Scientist: The target is a bacterial DUF5329 domain-containing protein: MNPFLKLCLFLLLAGFGVQTQAATEVRNEARDIEALIQTVAHLQGATFLRNGSEYTAVKAAEHLRLKWKNAGSRVKTAEQFIDYCATRSSMSGETYRIRLVDGKTVDSAVFLRARLKELRGAPATARPATR

The starting nanobody, numbered sequentially along its chain: QVQLQESGGGLVQAGGSLRLSCAASGRTFSIDMYGWFRQAPGKEREFVAAIEVAFGSTKYVDSVKGRFTISRDNSKNTVYLEMNSLKPEDTAVYYCGALAIGGSGSLKPENIEYWGQGTQVTVSS

The predicted pose of the binder on its target:
Amino acid sequence: MNPFLKLCLFLLLAGFGVQTQAATEVRNEARDIEALIQTVAHLQGATFLRNGSEYTAVKAAEHLRLKWKNAGSRVKTAEQFIDYCATRSSMSGETYRIRLVDGKTVDSAVFLRARLKELRGAPATARPATR
Amino acid sequence: QVQLQESGGGLVQAGGSLRLSCAASGRTFSIDMYGWFRQAPGKEREFVAAIEVAFGSTKYVDSVKGRFTISRDNSKNTVYLEMNSLKPEDTAVYYCGALAIGGSGSLKPENIEYWGQGTQVTVSS
């Protein structure tokens, strides 16, 4: 597969539709944001720290989804999602943090930026097509 | 743009109660936090109370804890400040403020993006 334009070029005959082409592997910001939220939701055993309170992974993902919904058009990219919705409390100014099962604590934004880089650095054929 | 309009101020005796309202209009869907601030004569504007839109978390300045309650009515785009056990030192102009998602994330007045016009609260001894 060529790196960025492959999607549109390989679908001419199947009714799958070949868009010309730049759309074949067009980065879908909403799909990336959803993958980030799902990563949070599936961090079993992790504790999410915000405003002095501890939250489960499921509750933290729910909070992120509500902030994304409320952000509307202010969030156009996955990077903006991380910056605006997942980095710090508007109440305290404190960064959101994650305590992982191994006991390490990381900033939520640092964790999610690393995950986004994985999603975007992987070859297209290696990306989870079913997600 | 977001417009904020306060109401409910007035004159009250010490120990009394008052309820302020802040009606929000315009592009309110992007607002992450609403707050109440106050400014006494000759003083800087100070934080009083705030409420986060997503989960309804609240924060108060220590001097009003247990006496003031901030709340929000989603259906009316209105934020309230219920003020009980009022003291003369609560006398000030009270301002509603709002911060959009992506703002600085601090409750300092210089970080607030939208302000109302203010409503006077006077507590007589």
């Amino acid at each position: 597969m060529n790196p960025f334009l492959k999607l549109c070029l390989f679908l001419l005959l199947a009714g799958f539709g070949v868009q010309t082409q730049a759309a074949t592997e067009v980065r879908n910001e909403a799909r990336d944001i959803e993958a980030l939220i799902q990563t949070v939701a599936h961090l079993q055993g992790a504790t999410f720290l915000r405003n002095g309170s501890e939250y489960t992974a499921v509750k933290a993902a729910e909070h992120l989804r509500l902030k994304w919904k409320n952000a509307g058009s202010r969030v156009k990219t996955a990077e903006q999602f991380i910056d605006y919705c997942a980095t710090r409390s508007s109440m305290s100014g404190e960064t959101y943090r994650i305590r992982l099962v191994d006991g390490k604590t990381v900033d939520s934004a640092v964790f999610l930026r690393a995950r986004l880089k994985e999603l975007r650095g992987a070859p297209a054929t290696a990306r989870p097509a079913t997600r | 743009q977001v417009q904020l309009q306060e109401s409910g101020g007035g004159l009250v005796q010490a120990g009394g109660s008052l309820r302020l309202s802040c009606a929000a209009s315009g592009r309110t869907f992007s607002i992450d936090m609403y707050g109440w601030f106050r400014q006494a004569p000759g003083k800087e504007r100070e934080f009083v109370a705030a409420i986060e839109v997503a989960f309804g978390s609240t924060k108060y300045v220590d001097s009003v804890k247990g006496r003031f309650t901030i709340s929000r009515d989603n259906s009316k785009n209105t934020v309230y400040l219920e003020m009980n056990s009022l003291k003369p030192e609560d006398t000030a102009v009270y301002y509603c403020g709002a911060l959009a998602i992506g703002g600085s994330g601090s409750l300092k007045p210089e970080n607030i993006e939208y302000w109302g016009q203010g409503t006077q609260v006077t507590v007589s001894s």

Colleague: All structures and binding outcomes here are computed predictions, not measurements.

Scientist: Should I expect Ala50 to Pro, Ile51 to Leu and Ser57 to Tyr to leave binding intact, or change it?

Colleague: Change it, much for the worse, in the prediction. These CDR2 residues originally sit by the target's Met91, with Ala50 resting against it. The variant cannot be placed reliably. Proline may distort the strand, but no substitution is tested alone.

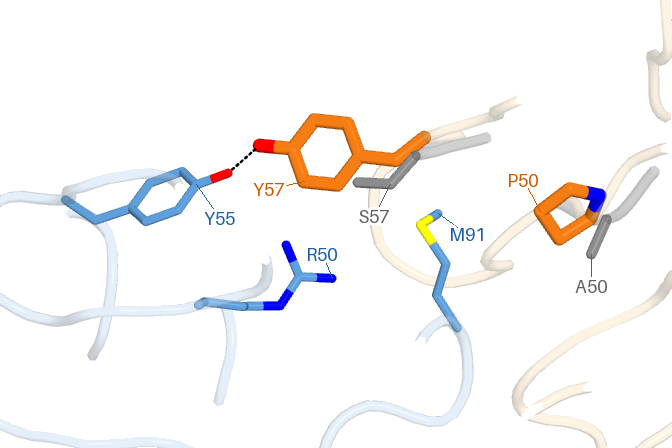
Ser57 to Tyr and Ala50 to Pro near target Arg50, Tyr55 and Met91, with old side chains gray, new ones orange and target residues blue. In every panel, a dashed line is a polar contact in that particular model; only those that persist from model to model count as bonds in the text.

Scientist: Is the Ser30 to Gly variant predicted to bind more strongly?

Colleague: Yes, it appears to, and becomes the running best. In CDR1, Ser30 leans on the target's Arg74, whereas Gly30 makes a backbone-to-backbone hydrogen bond with the target's Asn70. Losing the side chain probably lets the loop approach that helix.

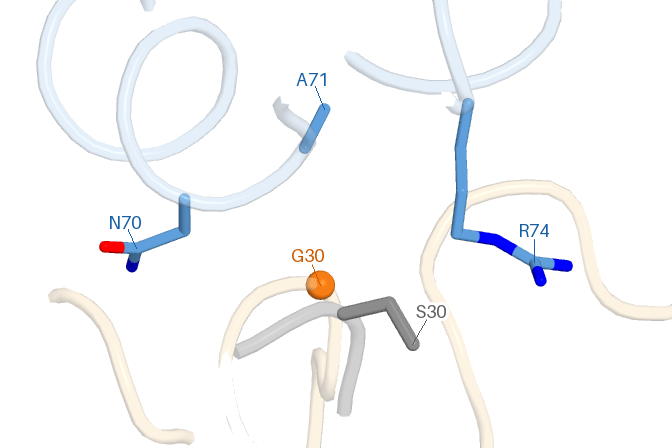
Ser30 to Gly near target Asn70, Ala71 and Arg74.

Scientist: Can I order Ala54 to Val, Ala100 to Leu and Ile112 to Phe without worrying about losing binding?

Colleague: Yes, predicted binding improves, and all three join the running best. The alanines only graze the target. Val54 in CDR2 now nestles against its Leu66, Lys67 and Asn70, and Leu100 in CDR3 against its Arg74, while position 112 has no lasting contact either way. The binder's Ile31 gains a backbone hydrogen bond to target Asn70, though its Glu52 loses a bond to target His63. Fuller packing may explain the gain, but the credit cannot be divided.

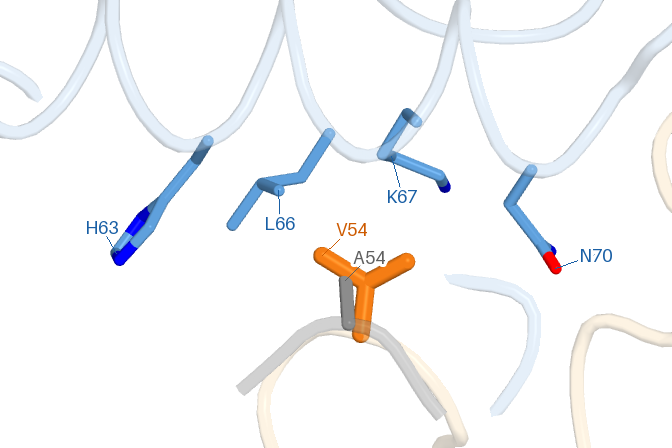
Ala54 to Val near target His63, Leu66, Lys67 and Asn70.

Scientist: Should I expect Leu100 to Asn, Ile101 to Pro and Gly102 to Asp to change binding?

Colleague: Yes, the prediction is far worse. Asn100 still meets the target's Arg74, and Asp102, like the glycine, only skims its Tyr84. But where Ile101 spans target Ala71, Arg74 and Tyr84, proline keeps only Tyr84. That loss of nonpolar cover may contribute.

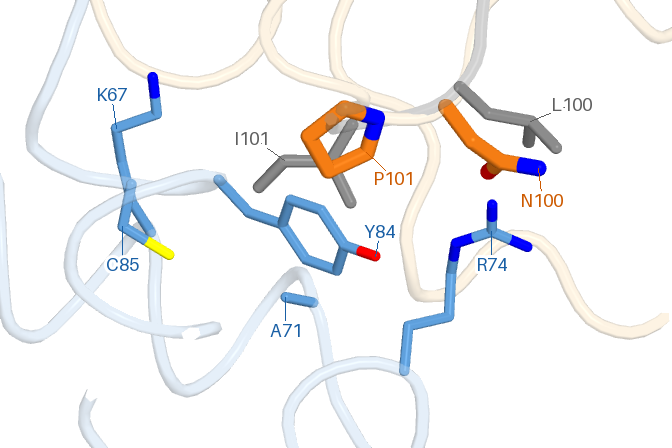
Ile101 to Pro and Leu100 to Asn near target Lys67, Ala71, Arg74, Tyr84 and Cys85.

Scientist: Is the variant with Gly102 to Leu and Gly105 to Phe predicted to bind more strongly?

Colleague: No, it appears to bind more weakly. Leu102 presses more fully on the target's Tyr84, and Phe105 lies against its Arg88, Ser90 and Gly93, but the backbone hydrogen bond from Gly105 to target Gly93 disappears. The added packing may not repay the loss of that bond or of CDR3 flexibility.

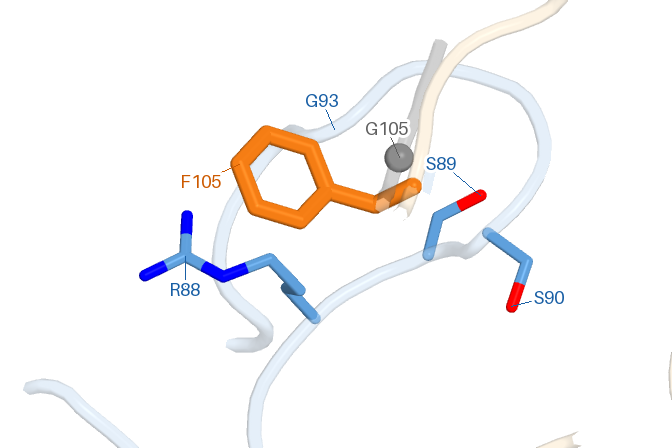
Gly105 to Phe near target Arg88, Ser89, Ser90 and Gly93.

Scientist: Can I order Val53 to Gly, Phe55 to Gly and Gly102 to Ala without risking binding?

Colleague: No, predicted binding drops sharply, with no dependable docking arrangement. The binder's Phe55 normally covers the target's Arg50, His63 and Lys67, while Val53 and Gly102 touch the target only lightly. Removing the ring is a plausible cause, as is loosening CDR2 with glycines.

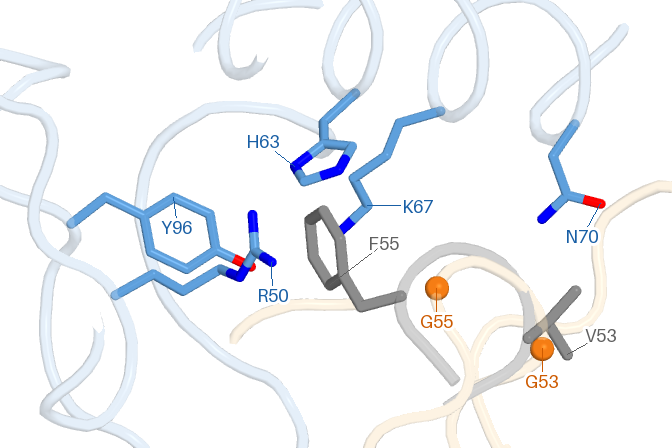
Phe55 to Gly and Val53 to Gly, laid onto the earlier pose, near target Arg50, His63, Lys67 and Asn70.

Scientist: Should I expect Gly30 to Leu and Leu107 to Phe to leave binding intact?

Colleague: No, expect a large loss, and the modelled placement becomes uncertain. In the running best, Gly30 bonds to the backbone of target Asn70, and Leu107 brushes target Met91. Crowding at position 30 would fit glycine's advantage over serine, though Phe107 could also be responsible.

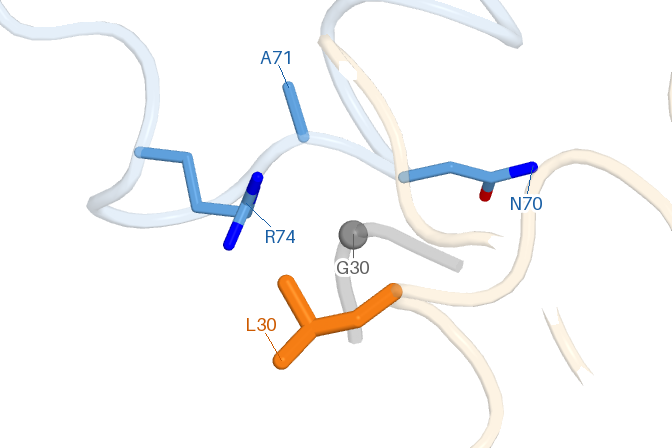
Gly30 to Leu near target Asn70, Ala71 and Arg74.

Scientist: Is the Val54 to Asp variant predicted to bind more strongly?

Colleague: No, it appears weaker. Aspartate keeps valine's contacts with target Leu66 and Lys67 and turns the Asn70 contact into a hydrogen bond, but forms no salt bridge with the lysine. Shedding water from a charged group beside leucine probably costs more than the bond returns.

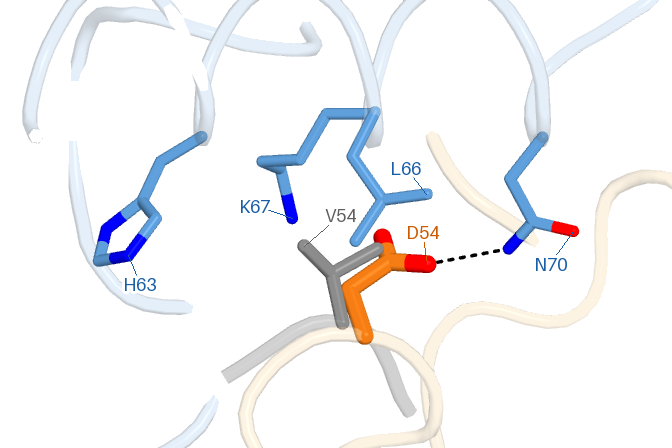
Val54 to Asp near target His63, Leu66, Lys67 and Asn70.

Scientist: Can I order Asp32 to Ser and Thr58 to Trp without worrying about binding?

Colleague: No, binding likely falls steeply, and no convincing complex emerges. Asp32 makes a salt bridge with the target's Lys67 and a hydrogen bond to its Ser90, while Thr58 merely grazes its Met91. Neutral serine cannot replace that charge pairing, though the bulky tryptophan may also interfere.

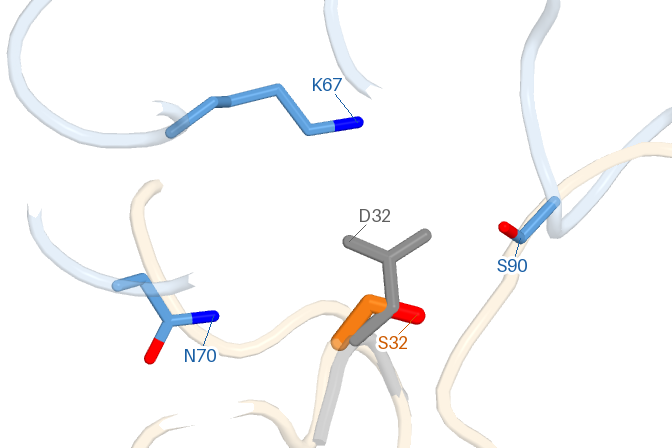
Asp32 to Ser, laid onto the earlier pose, near target Lys67, Asn70 and Ser90.

Scientist: Should I expect Phe29 to Val and Met33 to Leu to leave binding intact, or change it?

Colleague: Leave it about intact, as predicted, so the running best stays. Val29 gives up phenylalanine's contact with target Arg74 and only brushes Asn70, Ala71 and Gly72. Leu33 keeps methionine's contact with target Ser90 but loses Met91, which the binder's Ala50 now meets, perhaps compensating.

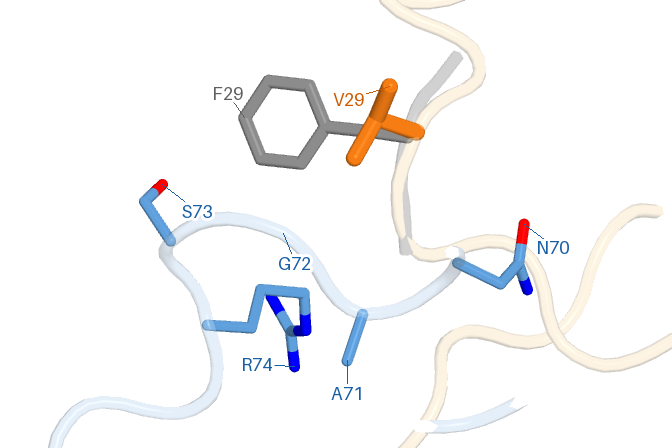
Phe29 to Val near target Asn70, Ala71, Gly72 and Arg74.

Scientist: Is the variant with Met33 to Tyr and Lys59 to Trp predicted to bind more strongly?

Colleague: No, it appears much weaker. Trp59 touches target Met91 as lysine does, while Tyr33 retains only target Ser90. The binder also loses Asp32's bond to Ser90, Glu52's contact with Met91 and Gly105's bond to Gly93. The large rings may push this target loop away.

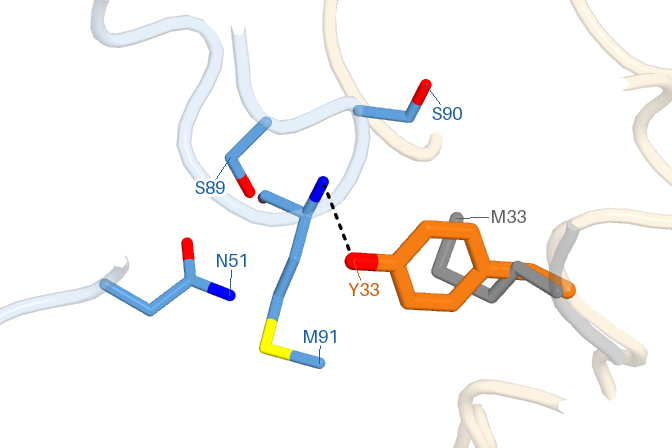
Met33 to Tyr near target Asn51, Ser89, Ser90 and Met91.

Scientist: Can I order Ile101 to Leu without losing binding?

Colleague: Yes, predicted binding holds steady, and the running best keeps isoleucine. Leucine still rests on the target's Ala71 and Tyr84, trading packing against Arg74 for a backbone hydrogen bond to it. A similarly sized aliphatic side chain seems to suffice.

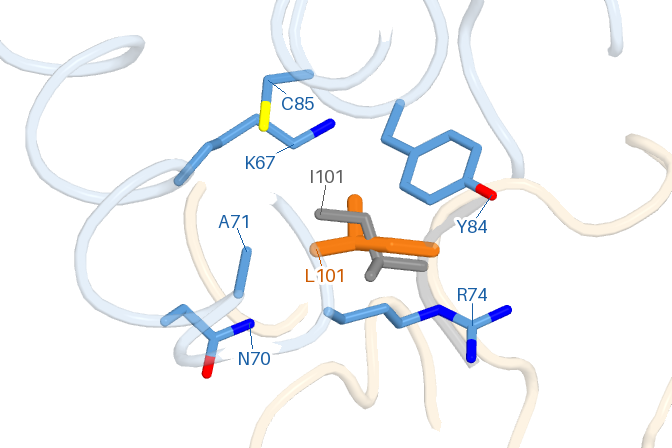
Ile101 to Leu near target Ala71, Arg74 and Tyr84.

Scientist: Should I expect Ile31 to Met, Asp32 to Leu and Leu107 to Ile to change binding?

Colleague: Yes, greatly for the worse in the prediction, which finds no trustworthy fit. Beforehand, Ile31 bonds through its backbone to target Asn70, and Leu107 skims target Met91. Leucine at 32 can reproduce neither the salt bridge to target Lys67 nor the side-chain bond to Ser90. This again points to Asp32 without isolating it.

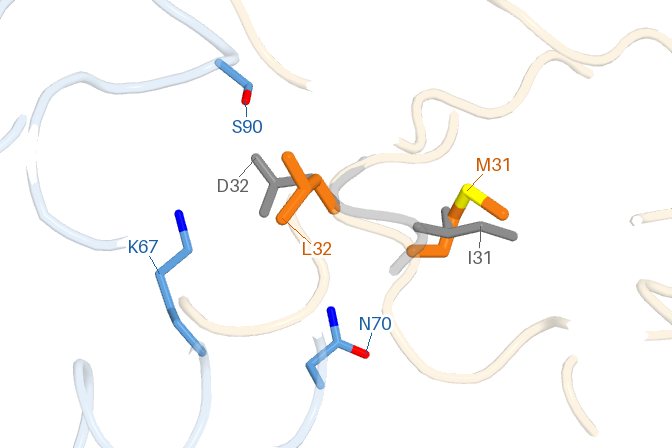
Asp32 to Leu and Ile31 to Met, laid onto the earlier pose, near target Lys67, Asn70 and Ser90.

Scientist: Is the variant with Phe29 to Val, Met33 to Asp and Ile101 to Gly predicted to bind more strongly?

Colleague: No, it appears far weaker. Asp33 replaces packing against target Ser90 and Met91 with a hydrogen bond to Ser90, while the binder's Asp32 and Gly105 lose their hydrogen bonds. Gly101 bonds to target Arg74 through the backbone but leaves Ala71 and Tyr84 uncovered. Val29 again loses Arg74, but that is tolerated alongside Leu33, so the other substitutions are likelier causes.

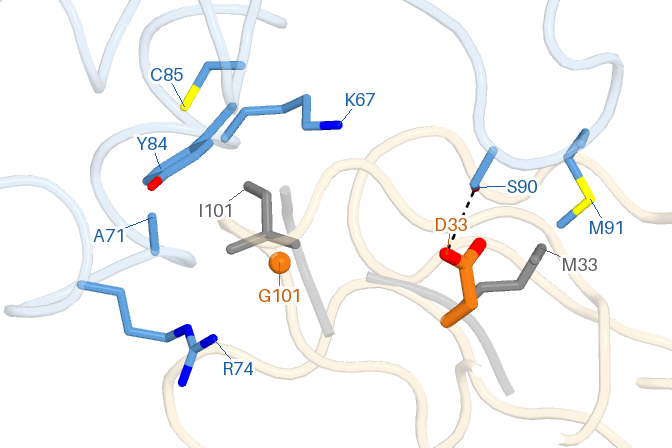
Ile101 to Gly and Met33 to Asp near target Ala71, Arg74, Tyr84, Ser90 and Met91.

Scientist: Can I order Ser106 to Gly and Glu113 to Asp without worrying about binding?

Colleague: Yes, predicted binding improves, and both enter the running best. Ser106 only grazes target Ser90, whereas Gly106 bonds to it backbone to backbone, although Gly105's bond to target Gly93 goes. The binder's Arg27 and Phe29 gain backbone hydrogen bonds to target Arg74. Glycine may let CDR3 settle closer, but Asp113 could act indirectly, even though position 113 has no stable target contact before or after.

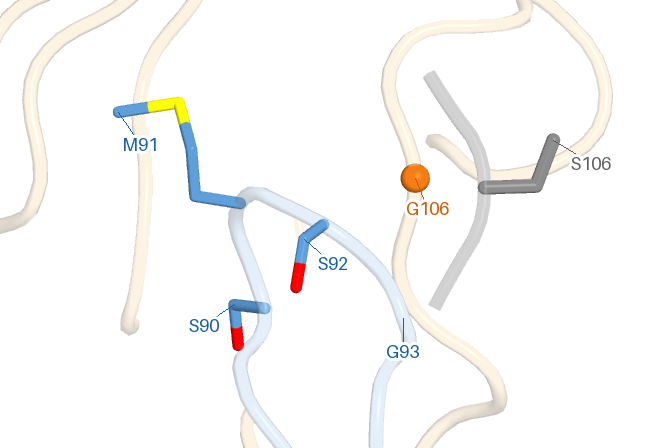
Ser106 to Gly near target Ser90, Met91, Ser92 and Gly93.

Scientist: Which design is best overall?

Colleague: That last variant, predicted to bind far better than the start, with a confidently modelled interface: QVQLQESGGGLVQAGGSLRLSCAASGRTFGIDMYGWFRQAPGKEREFVAAIEVVFGSTKYVDSVKGRFTISRDNSKNTVYLEMNSLKPEDTAVYYCGALLIGGSGGLKPENFDYWGQGTQVTVSS

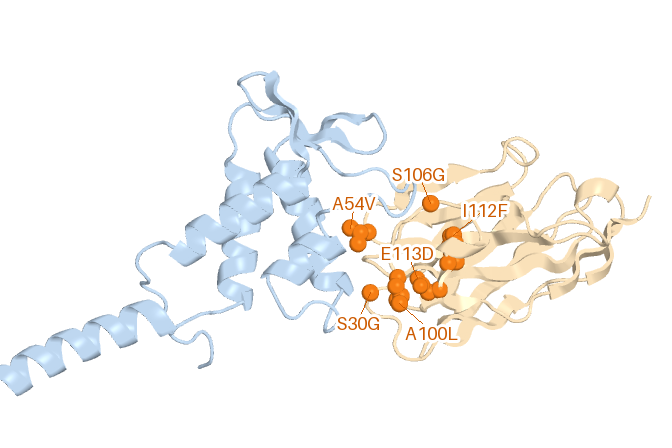
The final complex, with the target pale blue, the binder pale orange and side chains that differ from the start as orange spheres.

Scientist: What does this target want from a binder?

Colleague: The predictions favor an acidic residue at binder position 32, bridging target Lys67 and Ser90, and glycines at 30 and 106, whose backbones bond to target Asn70 and Ser90. They favor nonpolar packing around these bonds: valine at 54 against target Leu66, phenylalanine at 55 against Arg50 and His63, leucine at 100 against Arg74, and isoleucine or leucine at 101 against Ala71 and Tyr84. Methionine or leucine suits position 33, beside the target's Ser90 and Met91.

They disfavor aspartate at 54. Less certainly, because those substitutions come in groups, they disfavor removing Asp32 or Phe55, shrinking 101, enlarging 30, and crowding the target's loop from Arg88 to Gly93 with large rings.